The starting design is a nanobody modelled against cysteine proteinase inhibitor 6 from Oryzeae, the rice tribe. It sits across the target's strands and the loops beside them. Nothing here rests on a binding measurement: every structure and outcome is computed.

Target sequence: MAMTTRTLLLAAVCAAAALPRGWSPIKNIDDPHIQELGRWAITENNRVSPSDELTFHRVTGGEQQVVSGMNYRLEIEAASGGGDVTGSYGAVVFEQEWSNTRKLISFDKNHNF

Starting design: QVQLVESGGGSAQPGGSLRLSCAVSGSISSIFLVGWFRQAPGKQRELVARISSENDKTNYADSVKGRFTISRDNGWNTVYLQSNSLKPEDSAVYYCNVILMDEEEEVFLDYWGQGTQVTVSS

The two are predicted to dock like this:
């Protein structure tokens, strides 16, 4: 394998208007929930790939998409090797808060071109 | 890609029961969550019940807990909502909802059925 690389309102489908299915930029990247999602994605990735432990630094950007819940595409700054080497990572996360459900869909190191 | 067809709606008296069915066809192996939502006139669509394909974990709205039960057949071809002790407040259009992994977009996407009407006499 290989690779690759990227609204806050919980929107119920309502009778007055259907919300767009496209991706929207996350406007307040410093929102505590957004930062917690990034931290959780790093923790979840460390759990399934324990030999490549990463230390979360911050979410630097991302997009979100309404889907009976929310899809997030997050750009995450994290360090490998005990904190000395900083890299950029992409995570795709699904969250459905009302059922307390989260799923890490994908996690990859971003590559500069 | 799935096609969803709801059935089993209709009229009931207070205290009665209805069993709703959602027939699921298409990319069934990609299903992550299946649920029932409902929408009464002038209200927003709300979650009623949900079941996870990973572990059969269920979730219910507080307003239906103890009265409604979501279940599925072994192959996920049909998902059911057994709706007991019906009240006039349960009257709504009930929608089946599926969240599945979309291979091209590599994210979970949602799909909805057409809805089935449930009417409980006042």

Residues are numbered sequentially along each chain, not by an antibody scheme. The binder's Phe32 and Leu33 in CDR1, with Ile99, Met101 and Phe108 in CDR3, cover a patch around the target's Phe94 and Ile105. CDR3 also reaches the target's loop residues Arg21, Trp23, Val67 and Ser68. CDR2 meets the target's Gln96, Lys103 and a helical turn holding Trp98 and Ser99, where the binder's framework residue Leu47 also rests.

Q: The binder's Glu54, in CDR2, forms a salt bridge with the target's Lys103. Does changing glutamate 54 to asparagine give a better predicted binder than the starting design?

A: No, it is predicted to be a far poorer binder, with no reliable pose. Asparagine is shorter and neutral, so losing the charge pair is the likely cause.

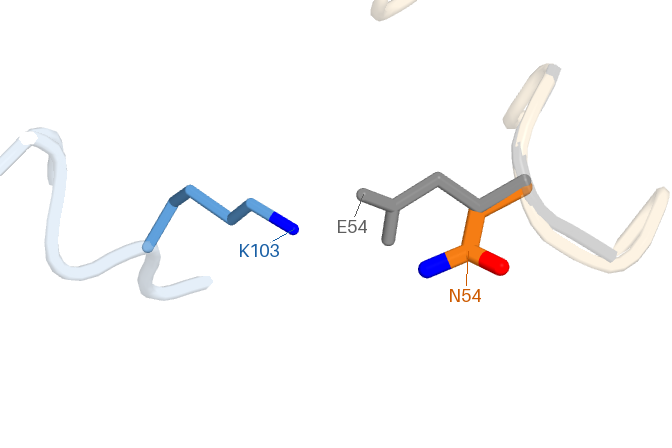
Glutamate 54 to asparagine, overlaid on the earlier pose near Lys103, with the old side chain gray, the new one orange and target residues blue. These views use one predicted model apiece and draw its polar contacts as dashes; the description keeps to bonds found in a majority of the models.

Q: Asp110, in the binder's CDR3, forms a salt bridge with the target's Arg21, rests against Val67 and hydrogen-bonds to both the backbone and side chain of Ser68. Is the aspartate 110 to glycine variant predicted to bind less well?

A: Yes, far less well, and its placement is uncertain. Glycine has no side chain to make these bonds and may also loosen the loop.

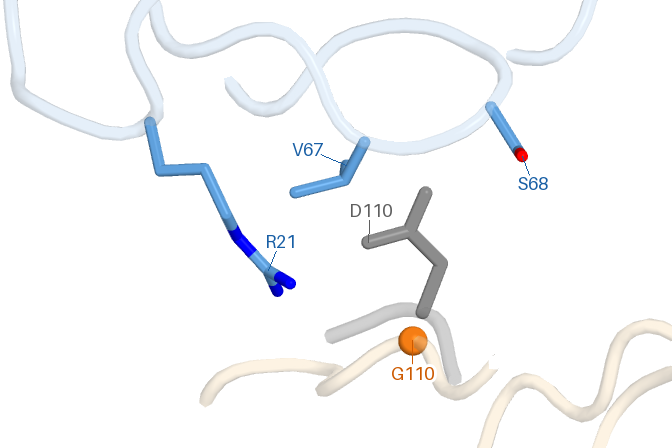
Aspartate 110 to glycine, overlaid on the earlier pose, with the target's Arg21, Val67 and Ser68.

Q: The binder's Phe108, in CDR3, lies against the target's Phe94, Lys103 and Ile105, while its backbone hydrogen-bonds to Asn71. Does phenylalanine 108 to tryptophan leave predicted binding better or worse?

A: Far worse. No dependable pose emerges, perhaps because the larger double ring does not fit this patch.

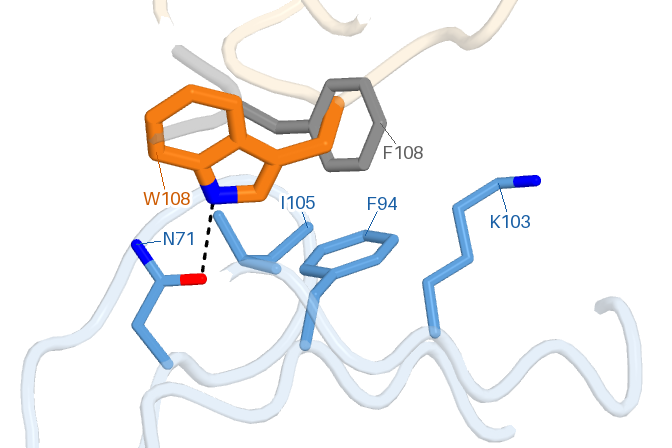
Phenylalanine 108 to tryptophan, with the target's Asn71, Phe94, Lys103 and Ile105.

Q: Is the binder expected to improve with aspartate 110 to glutamate, at the position that holds the target's Arg21, Val67 and Ser68?

A: No, it is expected to bind far more poorly, and it cannot be placed with confidence. The charge is preserved, so the extra carbon probably moves the carboxylate out of position for its bonds.

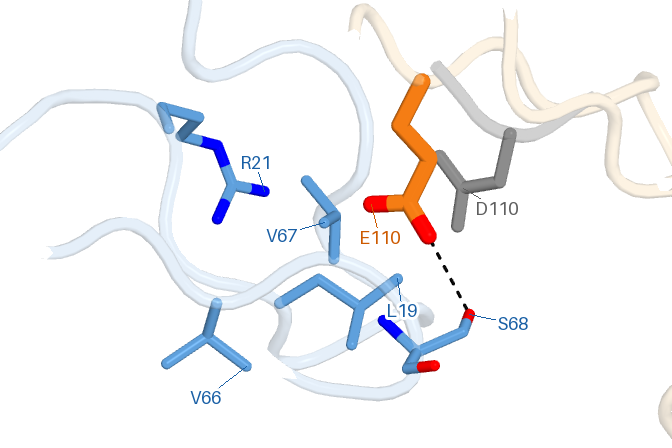
Aspartate 110 to glutamate, with target residues including Arg21, Val67 and Ser68.

Q: At the same contact with the target's Arg21, Val67 and Ser68, does aspartate 110 to tryptophan weaken modelled binding?

A: Yes, greatly, leaving no trustworthy pose. A bulky neutral ring cannot replace the salt bridge and may crowd the target's loops.

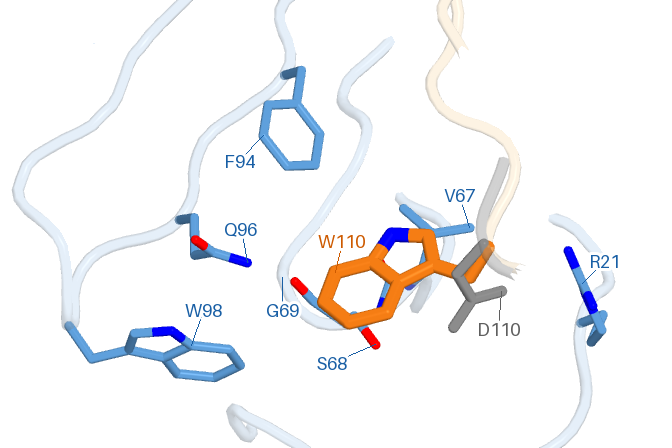
Aspartate 110 to tryptophan, overlaid on the earlier pose, with target residues including Arg21, Val67 and Ser68.

Q: The binder's Val107, in CDR3, leans on the target's Trp23. Is computed binding better or worse after changing valine 107 to glutamate?

A: Far worse, and the pose is unresolved. A charged group may be costly beside this aromatic ring, particularly in a binder loop already rich in acidic residues.

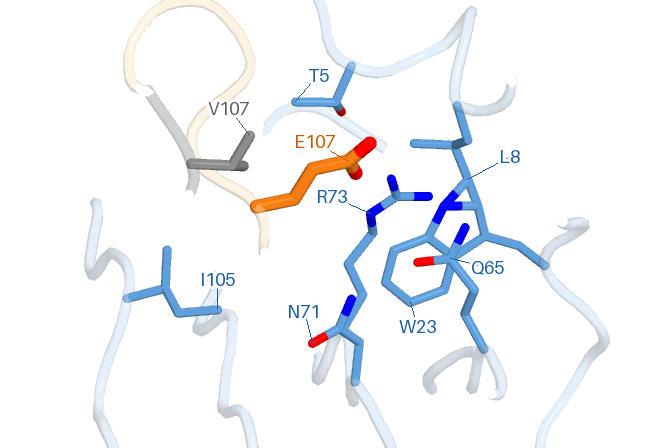
Valine 107 to glutamate, with target residues including Trp23, Gln65 and Asn71.

Q: Does aspartate 110 to serine, replacing the binder's partner for the target's Arg21, Val67 and Ser68, make a better predicted binder?

A: No, a far poorer one, without a reliable pose. Serine can hydrogen-bond but lacks charge and reach. Together, the changes here suggest that both aspartate's charge and its length matter.

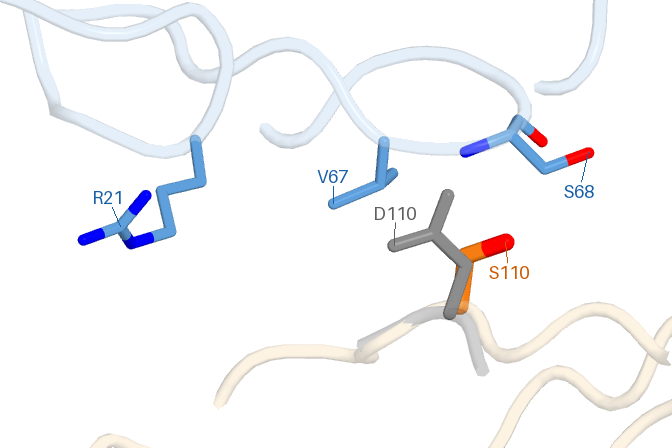
Aspartate 110 to serine, with the target's Arg21, Val67 and Ser68.

Q: The ring of the binder's Phe108 touches the target's Phe94, Lys103 and Ile105. Is the phenylalanine 108 to leucine variant expected to bind less well than the starting design?

A: Yes, far less well, with no convincing placement. Leucine offers less nonpolar surface, which the starting interface may be unable to spare.

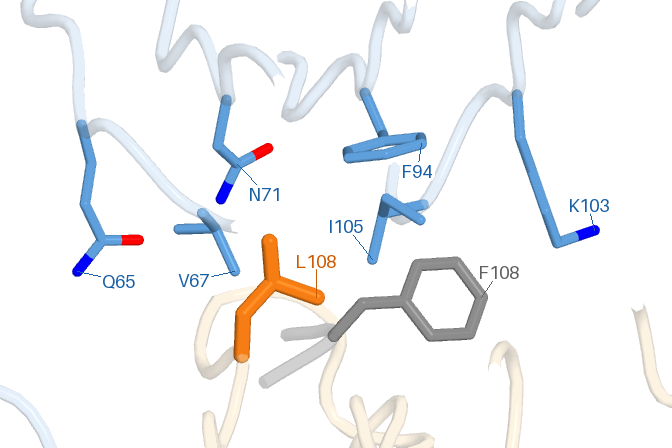
Phenylalanine 108 to leucine, with target residues including Asn71, Phe94, Lys103 and Ile105.

Q: The binder's Ile99, in CDR3, sits against the target's Ser68 and Phe94. Does isoleucine 99 to tyrosine make predicted binding better or worse?

A: Far worse, so the starting design remains the best design so far. The pose is uncertain, but a long ring with a polar tip plausibly overfills the space.

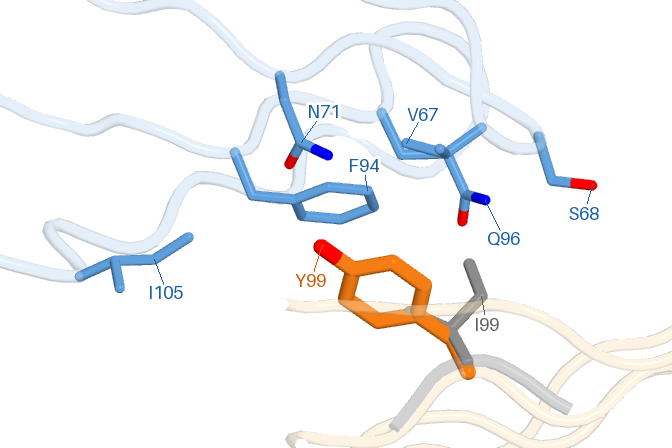
Isoleucine 99 to tyrosine, overlaid on the earlier pose, with target residues including Ser68 and Phe94.

Q: The binder's Arg50, in CDR2, hydrogen-bonds to the target's Gln96 and lies against Trp98. Is the arginine 50 to glutamine version predicted to be a better binder?

A: Yes, far better, and it becomes the best design so far, carrying Gln50 forward. Gln50 only grazes the target's Gln96, Trp98 and Ser99, so the contacts do not explain the gain. One possibility is that arginine's bulk and charge are costly to bury here.

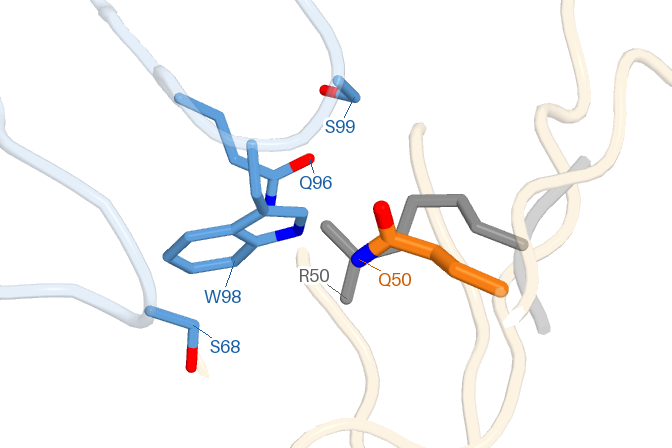
Arginine 50 to glutamine, with the target's Ser68, Gln96, Trp98 and Ser99.

Q: With Gln50 in place, the binder's Phe108 still meets the target's Asn71, Phe94, Lys103 and Ile105. Does phenylalanine 108 to leucine weaken predicted binding in this design?

A: No, it is predicted to bind about as well, and Phe108 stays. Leu108 keeps the backbone bond to the target's Asn71 and touches Phe94 and Ile105, though not Lys103. The same change is very damaging in the starting design, so Gln50 seems to give the interface some tolerance.

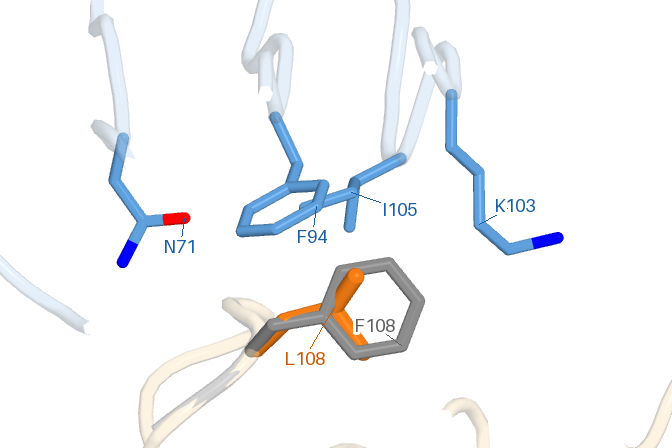
Phenylalanine 108 to leucine, with the target's Asn71, Phe94, Lys103 and Ile105.

Q: The binder's Val107 now touches the target's Trp23 and Asn71. Does valine 107 to threonine leave modelled binding better or worse?

A: Neither; it looks about equal, and Val107 stays. Thr107 trades its packing for a hydrogen bond to the target's Asn71. The pose shifts, so that the binder's Gln50 bonds to the target's Gln96, while the binder's Glu106 meets the target's Ser106 and nears the like-charged Asp108. Gains and costs may cancel.

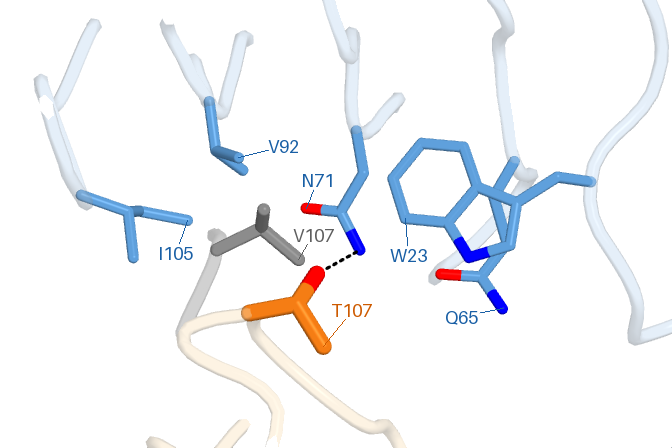
Valine 107 to threonine, with target residues including Trp23 and Asn71.

Q: Does phenylalanine 108 to isoleucine, replacing the binder's ring on the target's Phe94, Lys103 and Ile105, give a better predicted binder?

A: No, a poorer one. Ile108 keeps the backbone bond to the target's Asn71 and touches Val67, Phe94 and Ile105. The pose shifts, bringing the binder's Met101 onto the target's Lys103 and the binder's Glu106 beside the target's Ser106 and Asp108. Since leucine is tolerated in this design, isoleucine's branching near the backbone may be the difficulty.

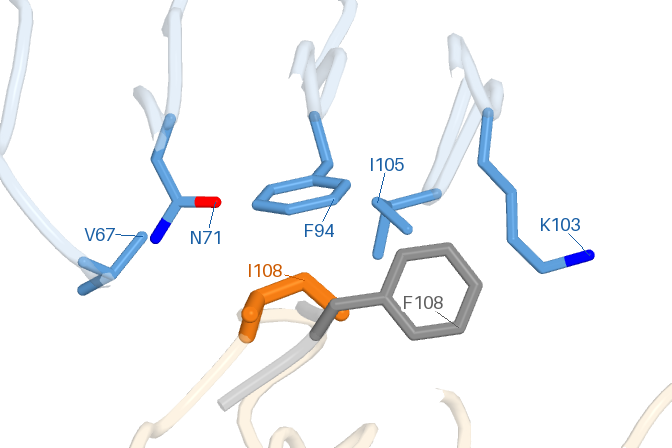
Phenylalanine 108 to isoleucine, with the target's Val67, Asn71, Phe94, Lys103 and Ile105.

Q: The binder's Glu106, in CDR3, only brushes the target's Val92 and Ile105. Is the glutamate 106 to proline variant computed to bind less well?

A: No, about as well, and the change is not kept. Pro106 rests on the target's Ser106. This position probably lies too near the rim for its charge to matter much.

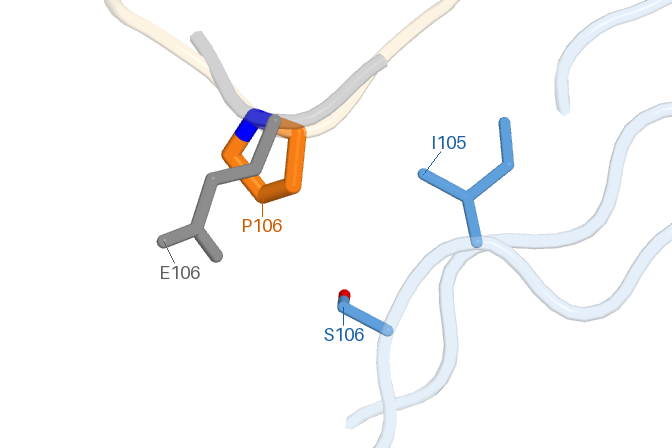
Glutamate 106 to proline, with the target's Ile105 and Ser106.

Q: The binder's Asn97, in CDR3, hydrogen-bonds to the target's Ser68. Is predicted binding better or worse with asparagine 97 to histidine?

A: Worse. His97 hardly reaches Ser68, and the binder's Ile99 and Asp110 lose their packing and hydrogen bonds, respectively, with that serine. Although the binder's Gln50 gains a bond to the target's Gln96, the larger side chain appears to upset a whole network.

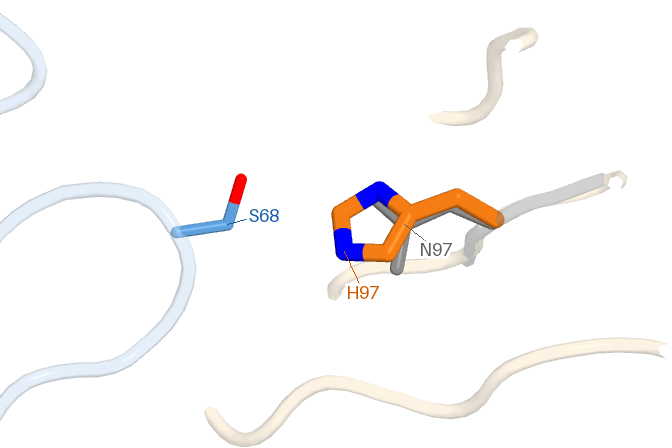
Asparagine 97 to histidine beside the target's Ser68, with the old binder overlaid on the new pose.

Q: The binder's Gln50 lightly touches the target's Gln96, Trp98 and Ser99. Is the glutamine 50 to alanine version expected to be a better binder?

A: No, a far poorer one. Ala50 rests against the target's Trp98 in a shifted pose. The binder's Leu33 moves onto Trp98 too, and both it and Ile99 leave the target's Phe94. So small a side chain may let the binder slip off that patch.

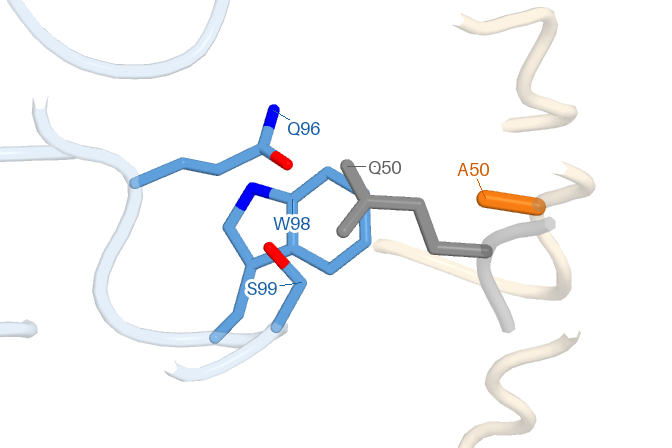
Glutamine 50 to alanine, with the target's Gln96, Trp98 and Ser99.

Q: Does asparagine 97 to phenylalanine, at the binder position that hydrogen-bonds to the target's Ser68, weaken modelled binding?

A: Yes, it does. The pose shifts, the binder's Phe97 and Phe37 press against Ser68, and its Gln50 bonds to the target's Gln96. Added packing apparently cannot replace asparagine's hydrogen bond.

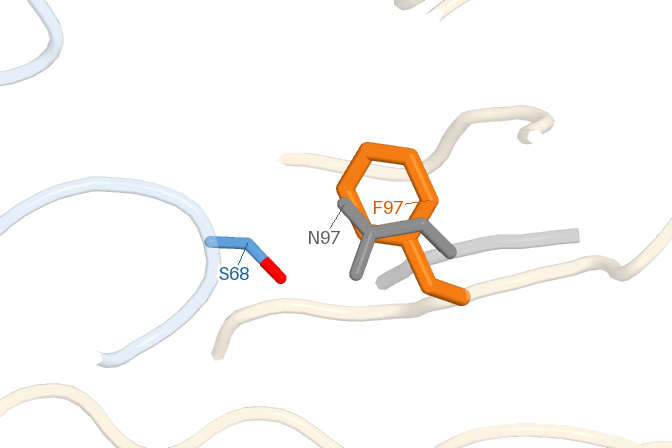
Asparagine 97 to phenylalanine, with the target's Ser68.

Q: Where the binder skims the target's Gln96, Trp98 and Ser99, does glutamine 50 to leucine leave predicted binding better or worse?

A: Worse, so Gln50 stays. Leu50 makes the same faint contacts, which leaves the drop unexplained. Leucine is roughly glutamine's size, so the polar amide may be what matters.

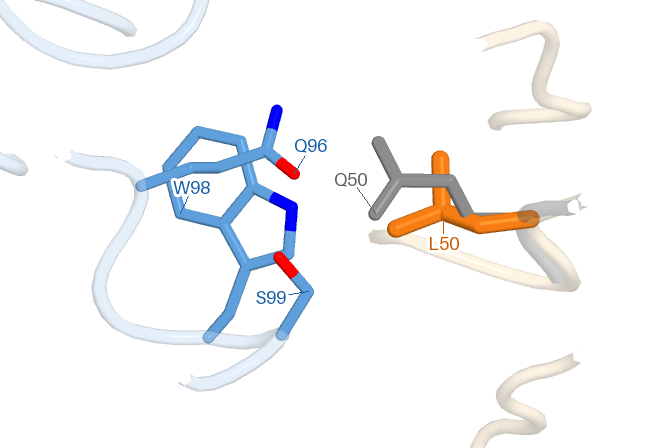
Glutamine 50 to leucine, with the target's Gln96, Trp98 and Ser99.

Q: The binder's Phe32, in CDR1, lies on the target's Phe94, Thr101 and Lys103. Does phenylalanine 32 to leucine give a better predicted binder than the best design so far?

A: Yes, it is predicted to be the better binder, and the change is kept. Leu32 still touches the target's Phe94 and Lys103 but leaves Thr101. The binder's Gln50 gains hydrogen bonds to the target's Gln96 and Trp98, and the binder's Val107 reaches the target's Ile105. The smaller side chain may let the surfaces settle closer together.

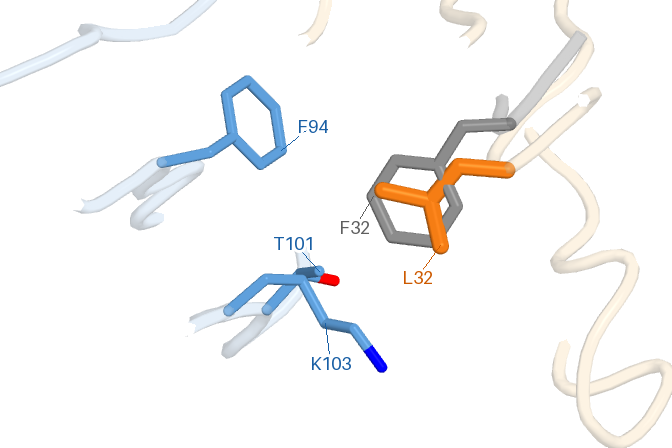
Phenylalanine 32 to leucine, with the target's Phe94, Thr101 and Lys103.

The best design overall combines arginine 50 to glutamine with phenylalanine 32 to leucine. It is predicted to bind far better than the starting design, and its interface is modelled with confidence.

Final design: QVQLVESGGGSAQPGGSLRLSCAVSGSISSILLVGWFRQAPGKQRELVAQISSENDKTNYADSVKGRFTISRDNGWNTVYLQSNSLKPEDSAVYYCNVILMDEEEEVFLDYWGQGTQVTVSS

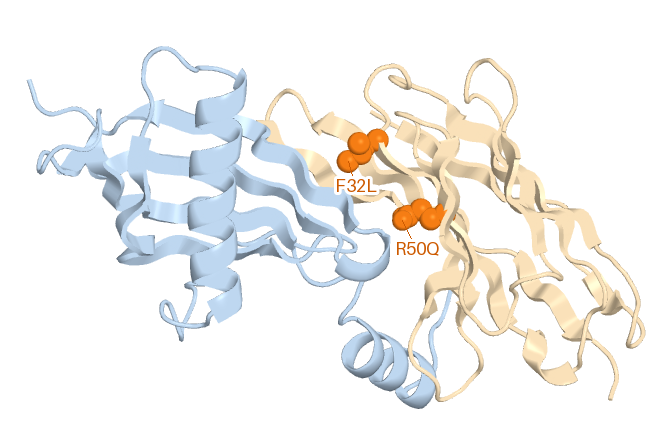
The whole final complex, with the target pale blue, the binder pale orange and the changed side chains, Leu32 and Gln50, as orange spheres.

Against this target, the predictions favor precise polar contacts around a closely fitted nonpolar patch. The binder's Asp110 supplies a short acidic side chain for the target's Arg21 and Ser68, its Asn97 a small amide for the same serine, and its Glu54 a negative charge for the target's Lys103. At binder position 50, facing the target's Gln96 and Trp98, neutral, polar glutamine is favored over arginine, alanine and leucine.

Over the target's Phe94 and Ile105, the predictions favor the binder's nonpolar Leu32, Ile99 and Phe108, with leucine tolerated at 108 once Gln50 is present. Binder position 107 accepts valine or threonine, and 106 accepts glutamate or proline. The changes to avoid are replacing Asp110, removing the charge at 54, placing an acid at 107, putting rings at 97 or 99, and using tryptophan or isoleucine at 108.